Redesigning a minibinder for a bacterial RNA 2',3'-cyclic phosphodiesterase

Target, RNA 2',3'-cyclic phosphodiesterase: MNSQQNNPLTPGRYFFALSPDTSSRMQIQHIMKRLPDDSALKLQTTANLHQTLLFLGQLEQQQINALLKQTESIHFPAINMQFDHLSYWEEPKIFCLTSRDPDTELYNLVSQLEYIASEAGINVEVKPYRPHITLARKASVPLDVPIAPVCFKAEQLVLMKSVSTEHGAQYQPMMQWPVMAV

Starting binder: MAREEIEDGVKIFLFLFKKGKKYLYTIYLFAPSEDGSSYELIGYEKGISADISDFDSVLKVALELLEEVLQ

The two are predicted to dock like this:
Amino acid sequence: MNSQQNNPLTPGRYFFALSPDTSSRMQIQHIMKRLPDDSALKLQTTANLHQTLLFLGQLEQQQINALLKQTESIHFPAINMQFDHLSYWEEPKIFCLTSRDPDTELYNLVSQLEYIASEAGINVEVKPYRPHITLARKASVPLDVPIAPVCFKAEQLVLMKSVSTEHGAQYQPMMQWPVMAV
Amino acid sequence: MAREEIEDGVKIFLFLFKKGKKYLYTIYLFAPSEDGSSYELIGYEKGISADISDFDSVLKVALELLEEVLQ
């Protein structure tokens, strides 16, 4: 029994992400204090901190059912990596943590998920993966500074559903796979 | 299936998945920045080919891509 389903999976917008362990969340929360004091910023909550791996887009029930079947074979080692830069990305207007040293196992997991999506008949955008952790949205001032490295220890792979609300998008964890302990 | 190689300081990530009689492959090329403080993505390729059957064949594609991007 390698996965847990929290809620029925219904049509909607989905993505895969890694959720950090508690120690990693606390380190990131501390770094968030270095962001500009700007009332327009929409800060990420500690509970919502994640590393997006793959956007799947809008899925219909047939695609969801096929995806669940393909994920029965999912297998990945523990993912540990370091985020060592606080960055501003202008296009999405976010402050995020980024990493300057690519990790083979992280990219392997993303490639595995892209393969799984393809086998489930889900078309995903073909572009290189860029690891990041969003800290704040609606950022308007450039920031690009090194930080003491944050060791990101993934606790779970999570299938997230994005639900639009009057207060913006909210993310619901729908299914998760524990990272292998050893 | 994953493999990492280093060629002239460039990190080469290779990923290979069987798709029917063919293989889906993915290549990333990361070069050190001018000041050596980071790695920069300098090459990326994803494809399906009957001519790809193992990591040695995908590495050949990656080295050709590396030659192209270093021109």

All structures and outcomes here are computed predictions, plausible but untested by experiment.

1. Binder Y39 rests against target P102 and shares a backbone hydrogen bond with target R100, while binder G47, in the fourth strand, has no stable contact. Does Y39→F + G47→K weaken or strengthen predicted binding? Result: Strengthens, and this design becomes the current lead. F39 keeps both contacts and K47 gains none, though binder K46 now packs against target E114. Lysine may steady the strand better than flexible glycine, but either replacement could be responsible.

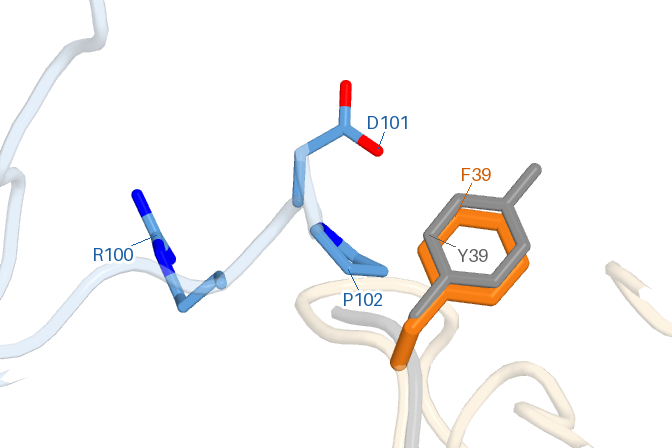
Y39→F beside target R100, D101 and P102, with the old side chain gray, the new one orange and target residues blue. Throughout, dashed lines are the polar contacts of just the one model drawn; the description keeps to bonds found in a majority of the models.

2. In the binder's second strand, F17 lies against target S111, Q112 and Y115, while K19 hydrogen-bonds to target S118 and forms a salt bridge with E119. How would you describe the impact of F17→L + K19→Q on modelled binding? Result: Strongly negative, so the current lead stays. L17 reaches only Y115. Q19 touches Y115 and hydrogen-bonds to S118 and E119, and binder Y44 loses its bond to target K127. Reduced helix coverage and the missing charge pair are plausible causes.

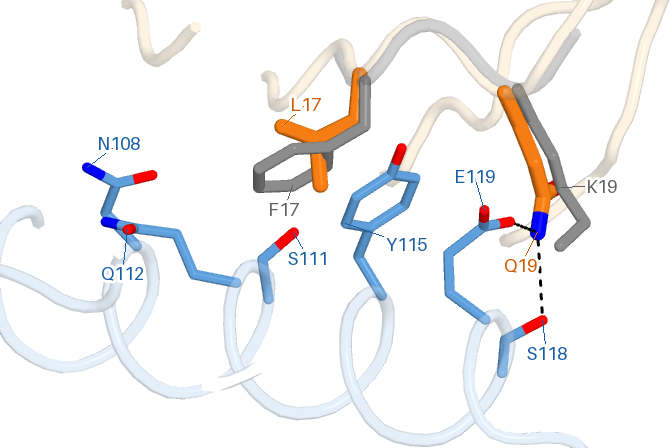
F17→L + K19→Q with target N108, S111, Q112, Y115, S118 and E119.

3. Binder K18 hydrogen-bonds through its backbone to target Y115, while binder T26 and S37 just graze target S111 and R100, respectively. Would K18→P + T26→I + S37→T tighten or loosen the predicted grip? Result: Tighten it, and all three are carried forward. P18 keeps the backbone bond, T37 still grazes R100, and I26 settles against S111, although binder K46 stops packing against target E114. Isoleucine may fill a gap over the third strand, and proline may stiffen the backbone, but neither is tested alone.

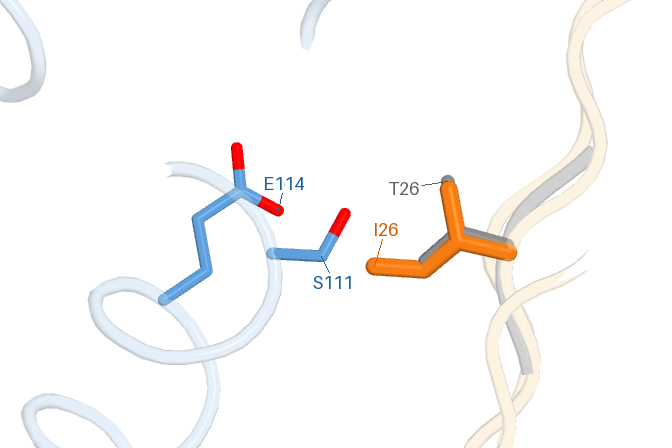
T26→I with target S111 and E114.

4. Binder T37 skims target R100, while binder F39 bonds to that residue's backbone and touches target P102. Might reverting them, T37→S + F39→Y, make a weaker binder? Result: Not weaker, just about equivalent in the prediction, and the current lead is kept. The contacts are unchanged, as suits a backbone bond and a ring common to both residues. This hints that the first trial's gain owes more to position 47.

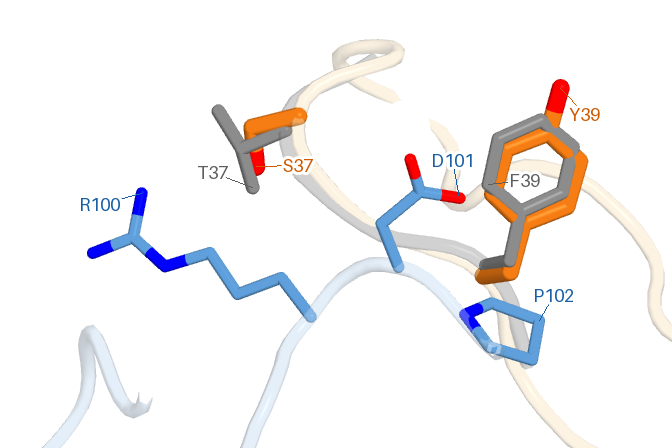
T37→S + F39→Y with target R100, D101 and P102.

5. Binder S49, in the fourth strand, and S53, in a loop, have no lasting contact with the target. Does S49→E + S53→K weaken or strengthen computed binding? Result: Neither; it's steady, and the current lead remains. Neither new charge finds a target partner, which probably explains the indifference.

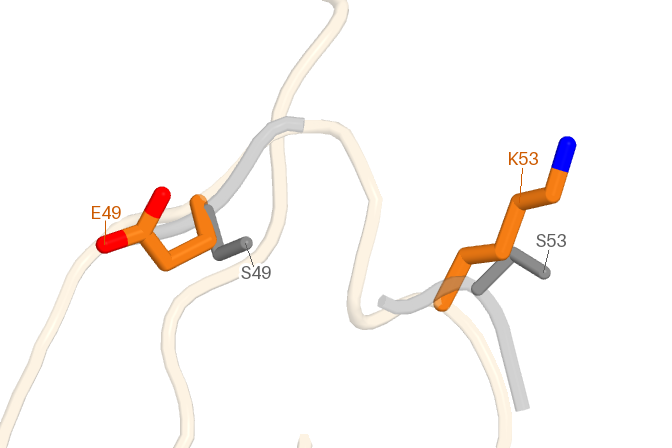
S49→E + S53→K, with no target residue near enough to draw.

6. In the binder's third strand, I26 touches target S111, while Y28 packs against target Y107 and P128 and hydrogen-bonds to the backbone of Y129. What impact would you expect from I26→T + Y28→L? Result: Very negative for predicted binding, and both are dropped. T26 hardly reaches S111, and L28 retains only Y107. Binder F39 gains target D101, but binder Y44 and K46 lose target K127 and V126, respectively. Leucine lacks tyrosine's reach and hydroxyl, which may loosen the hold along this whole target loop.

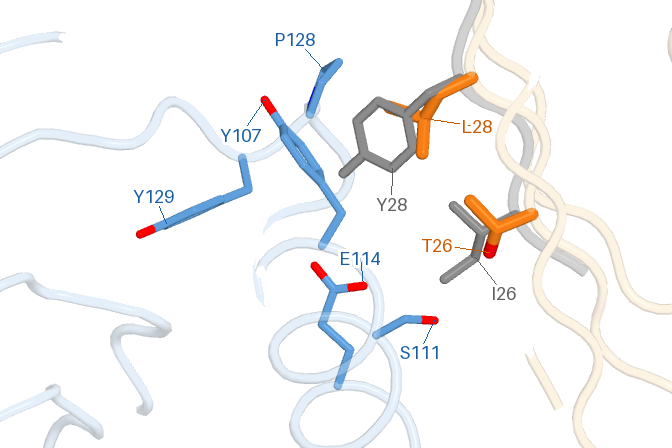
I26→T + Y28→L with target Y107, S111, E114, P128 and Y129.

7. Binder E5, in the first strand, and E68, in the helix, make no persistent target contact. Would E5→D + E68→R tighten or loosen the modelled grip? Result: Tighten it, and the pair joins the current lead. Neither D5 nor R68 engages the target, so the contacts do not explain the gain. An effect on the binder's overall charge or fold is possible.

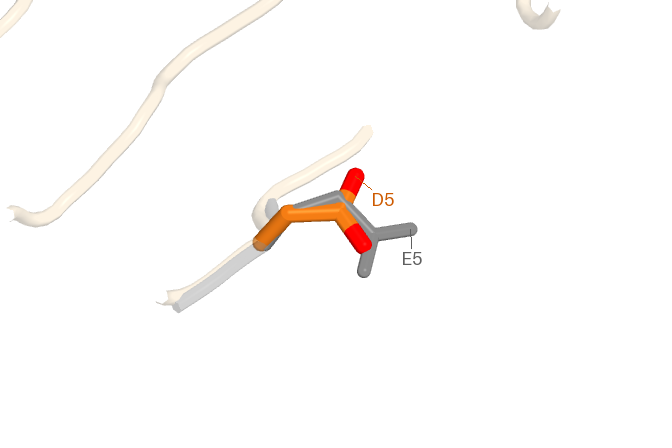
E5→D, with no target residue within drawing distance.

8. Binder I52, in a loop, and S57, in the helix, also lack steady target partners. Can you tell whether I52→V + S57→E makes a weaker binder? Result: Predicted binding is about the same, so neither is adopted. The smaller hydrophobic side chain and the added acid form no contacts, and the interface seems unaffected.

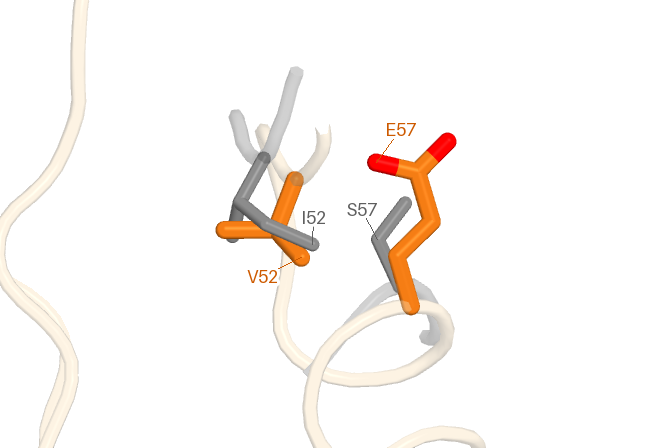
I52→V + S57→E, with no target residue close enough to show.

9. Binder F15 lies against target Y107, N108 and S111. Further along the strand, P18 bonds through its backbone to target Y115, and K19 engages target S118 and E119. Does F15→Y + P18→L + K19→P weaken or strengthen predicted binding? Result: Weakens it greatly, and the current lead stands. Y15 keeps its packing and adds hydrogen bonds to target T104, but L18 only brushes Y115, and P19 trades both polar contacts for packing against Y115. Binder K46 also loses target V126. The losses at positions 18 and 19 probably outweigh anything the new hydroxyl offers.

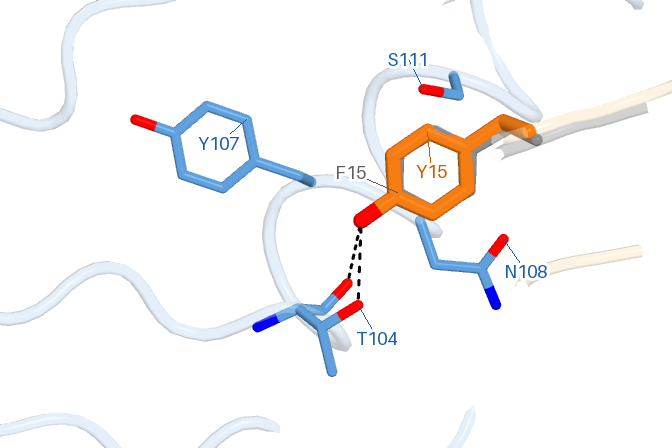
F15→Y with target T104, Y107, N108 and S111.

10. Binder E40 and K47 sit in the fourth strand without stable target contacts. How would you describe the impact of E40→N + K47→A on computed binding? Result: Negligible, most likely, leaving the current lead unchanged. N40 and A47 make no contacts either. Lysine's charge therefore seems dispensable at 47, and any earlier benefit there may come simply from removing glycine.

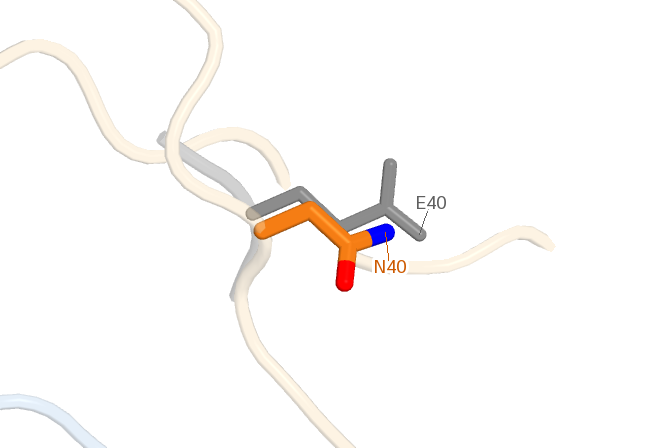
E40→N, with no target residue near enough to appear.

11. Binder F17 covers target S111, Q112 and Y115, binder K19 holds target S118 and E119, and binder I26 meets S111. Would F17→A + K19→Y + I26→F tighten or loosen the predicted grip? Result: Loosen it sharply, so none is kept. A17 has no steady contact, Y19 packs only against Y115, and F26 still meets S111. Binder Y44 loses its bond to target K127. New rings nearby apparently cannot make up for the missing ring at 17 and salt bridge at 19.

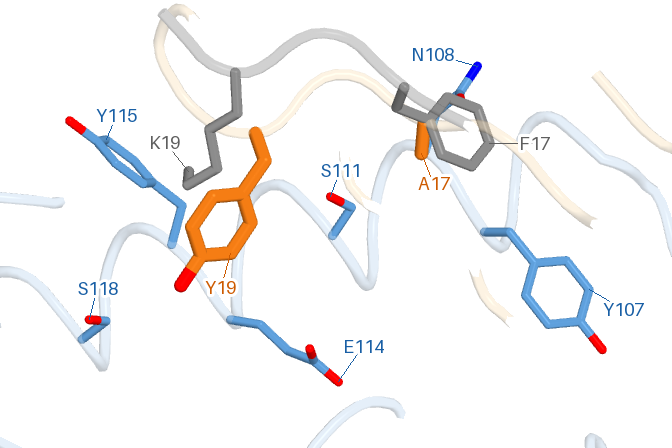
F17→A + K19→Y, with the old binder laid onto the new pose, near target Y107, N108, S111, E114, Y115 and S118.

12. Binder I26 rests against target S111, and binder S38, in a loop, against target R100. Might I26→S + S38→E make a weaker binder? Result: Yes, a far weaker one in the prediction, and the current lead stays. E38 keeps its packing and adds a salt bridge to R100, but S26 only grazes target S111 and E114. Binder A2 and E4 also lose target N108 and T104, respectively. A charge pair on a loop may be poor compensation for lost hydrophobic bulk against the target helix.

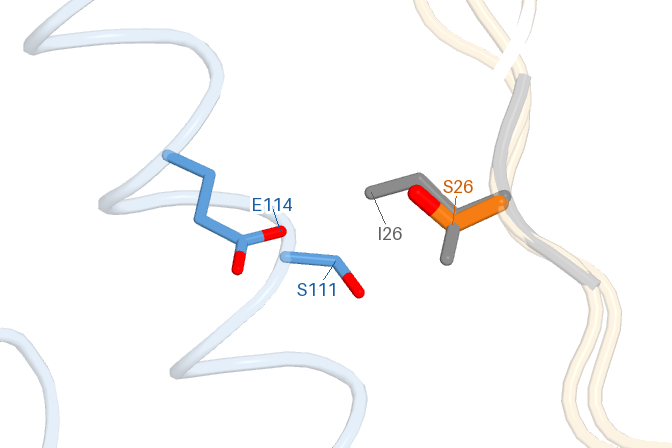
I26→S with target S111 and E114.

13. Binder E4 hydrogen-bonds to target T104, and binder L41 packs against target P128. Does E4→Y + L41→D weaken or strengthen modelled binding? Result: Weakens it severely, and the pair is discarded. The binder can no longer be placed reliably, so its new contacts are unknown. Aspartate would be a poor partner for the nonpolar proline ring, though the bulky tyrosine at 4 could also contribute.

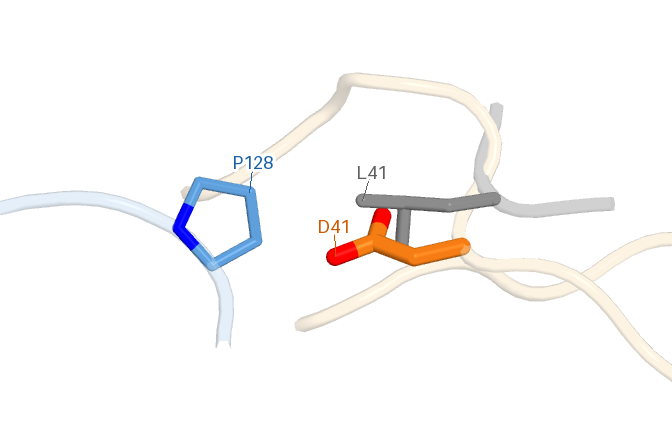
L41→D near target P128, with the variant laid onto the earlier design's pose.

14. Binder F15 spans target Y107, N108 and S111, and binder I26 also touches S111. What is the likely impact of F15→M + I26→Y? Result: Negative for predicted binding, so the current lead is retained. M15 keeps the same partners, while Y26 packs against S111 and target E114 and hydrogen-bonds to the latter. Binder E4 gains packing against target T104, but binder Y44 loses its bond to target K127, and binder K46 leaves target V126. The large ring may nudge the binder off that loop, or flexible methionine may fit less snugly than phenylalanine.

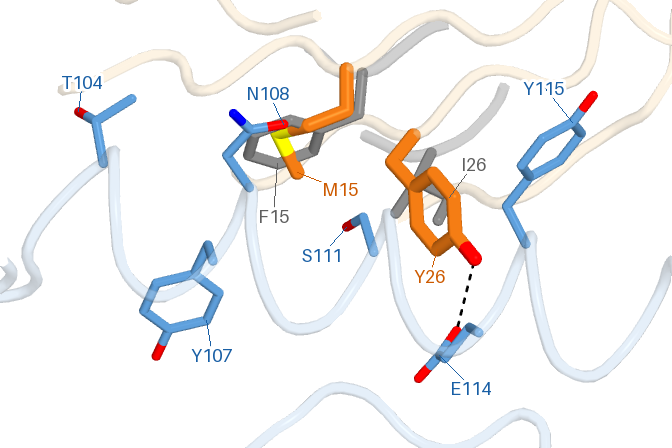
F15→M + I26→Y with target T104, Y107, N108, S111, E114 and Y115.

15. Binder T37 lightly brushes target R100, and binder E67, in the helix, has no stable contact. Would T37→S + E67→D tighten or loosen the computed grip? Result: Neither, likely, and the current lead holds. S37 brushes R100 just as lightly, and D67 finds no partner. Both replacements preserve the side chain's chemistry at positions that appear to contribute little.

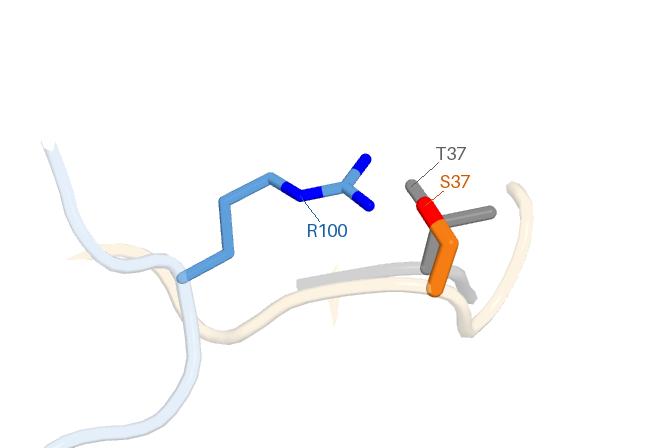
T37→S with target R100.

16. Binder E4 bonds to target T104, and binder I26 touches target S111. Binder Y44 lies against target K127 and P128 and hydrogen-bonds to the K127 backbone. Would you expect E4→R + I26→M + Y44→E to make a weaker binder? Result: Yes, it is predicted to be much weaker, and none is carried forward. No trustworthy bound arrangement emerges, so no new contacts can be assigned. Removing the ring from the target loop is a plausible cause, but the charge reversal at 4 and the methionine at 26 cannot be excluded.

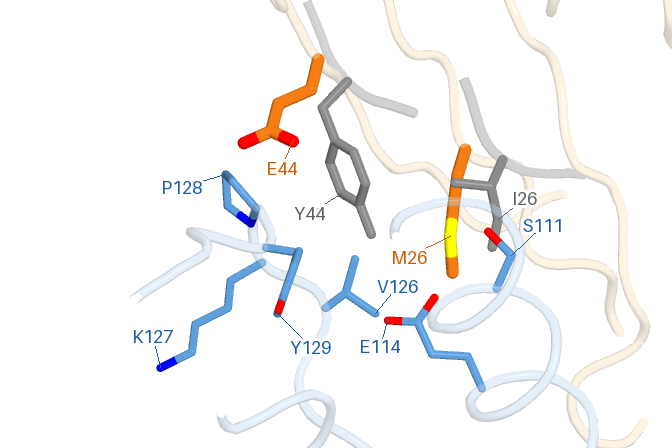
I26→M + Y44→E with target S111, E114 and V126 through Y129.

17. Binder S38 packs against target R100, while binder E45, in the fourth strand, has no steady partner. Does S38→A + E45→Q weaken or strengthen predicted binding? Result: Neither; it holds level, and the current lead stays. A38 still touches R100 and Q45 makes no contact, suggesting that neither the serine hydroxyl nor the charge at 45 is needed.

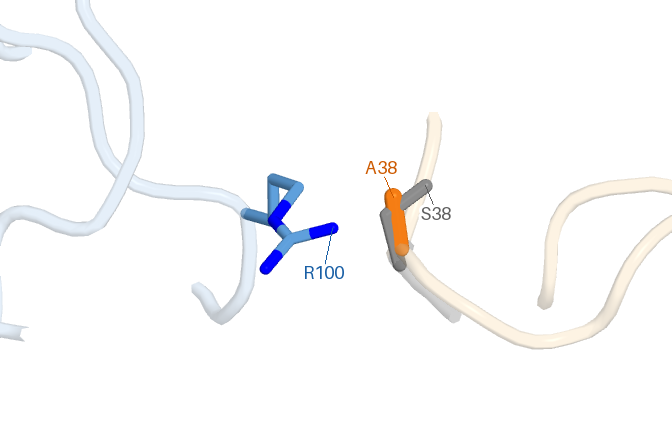
S38→A with target R100.

The best design overall comes from trial 7 and carries E5→D + K18→P + T26→I + S37→T + Y39→F + G47→K + E68→R. It is predicted to bind far better than the starting binder, with a confidently modelled interface.

Final binder: MAREDIEDGVKIFLFLFPKGKKYLYIIYLFAPSEDGTSFELIGYEKKISADISDFDSVLKVALELLERVLQ

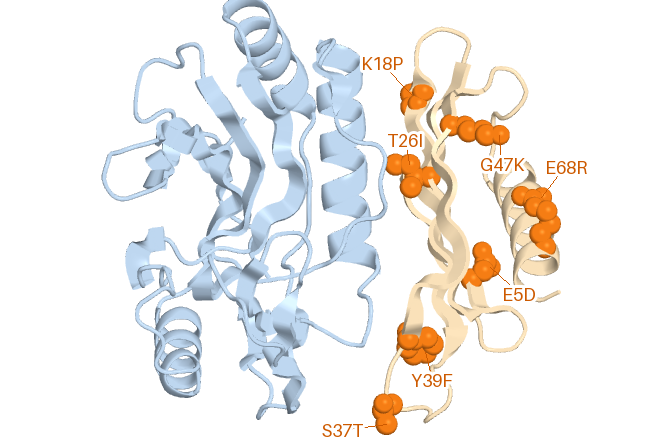
The final complex, with the target pale blue, the binder pale orange and side chains that differ from the start as orange spheres.

Against this target, the predictions favor a sheet of aromatic and hydrophobic side chains covering the helix from T104 to E119. Binder F13, F15, F17, L24 and F30 supply much of that surface, with positively charged K11, K19 and K46 pairing with target D101, E119 and E114, respectively. Designs with medium-sized, nonpolar isoleucine at binder position 26 fare best, although that position never changes alone. Along the target loop from V126 to Y129, the favored designs keep binder L41 for packing and Y28 and Y44 for both packing and hydrogen bonds to the target backbone. Binder position 39 accepts phenylalanine or tyrosine, and small residues serve at 37 and 38.

The predictions disfavor combinations that shrink binder F17, I26 or Y28, put a large ring at 26, remove the charge of K19, or place acids at 41 or 44. In these models, an extra hydrogen bond or salt bridge does not rescue a design that gives up established contacts.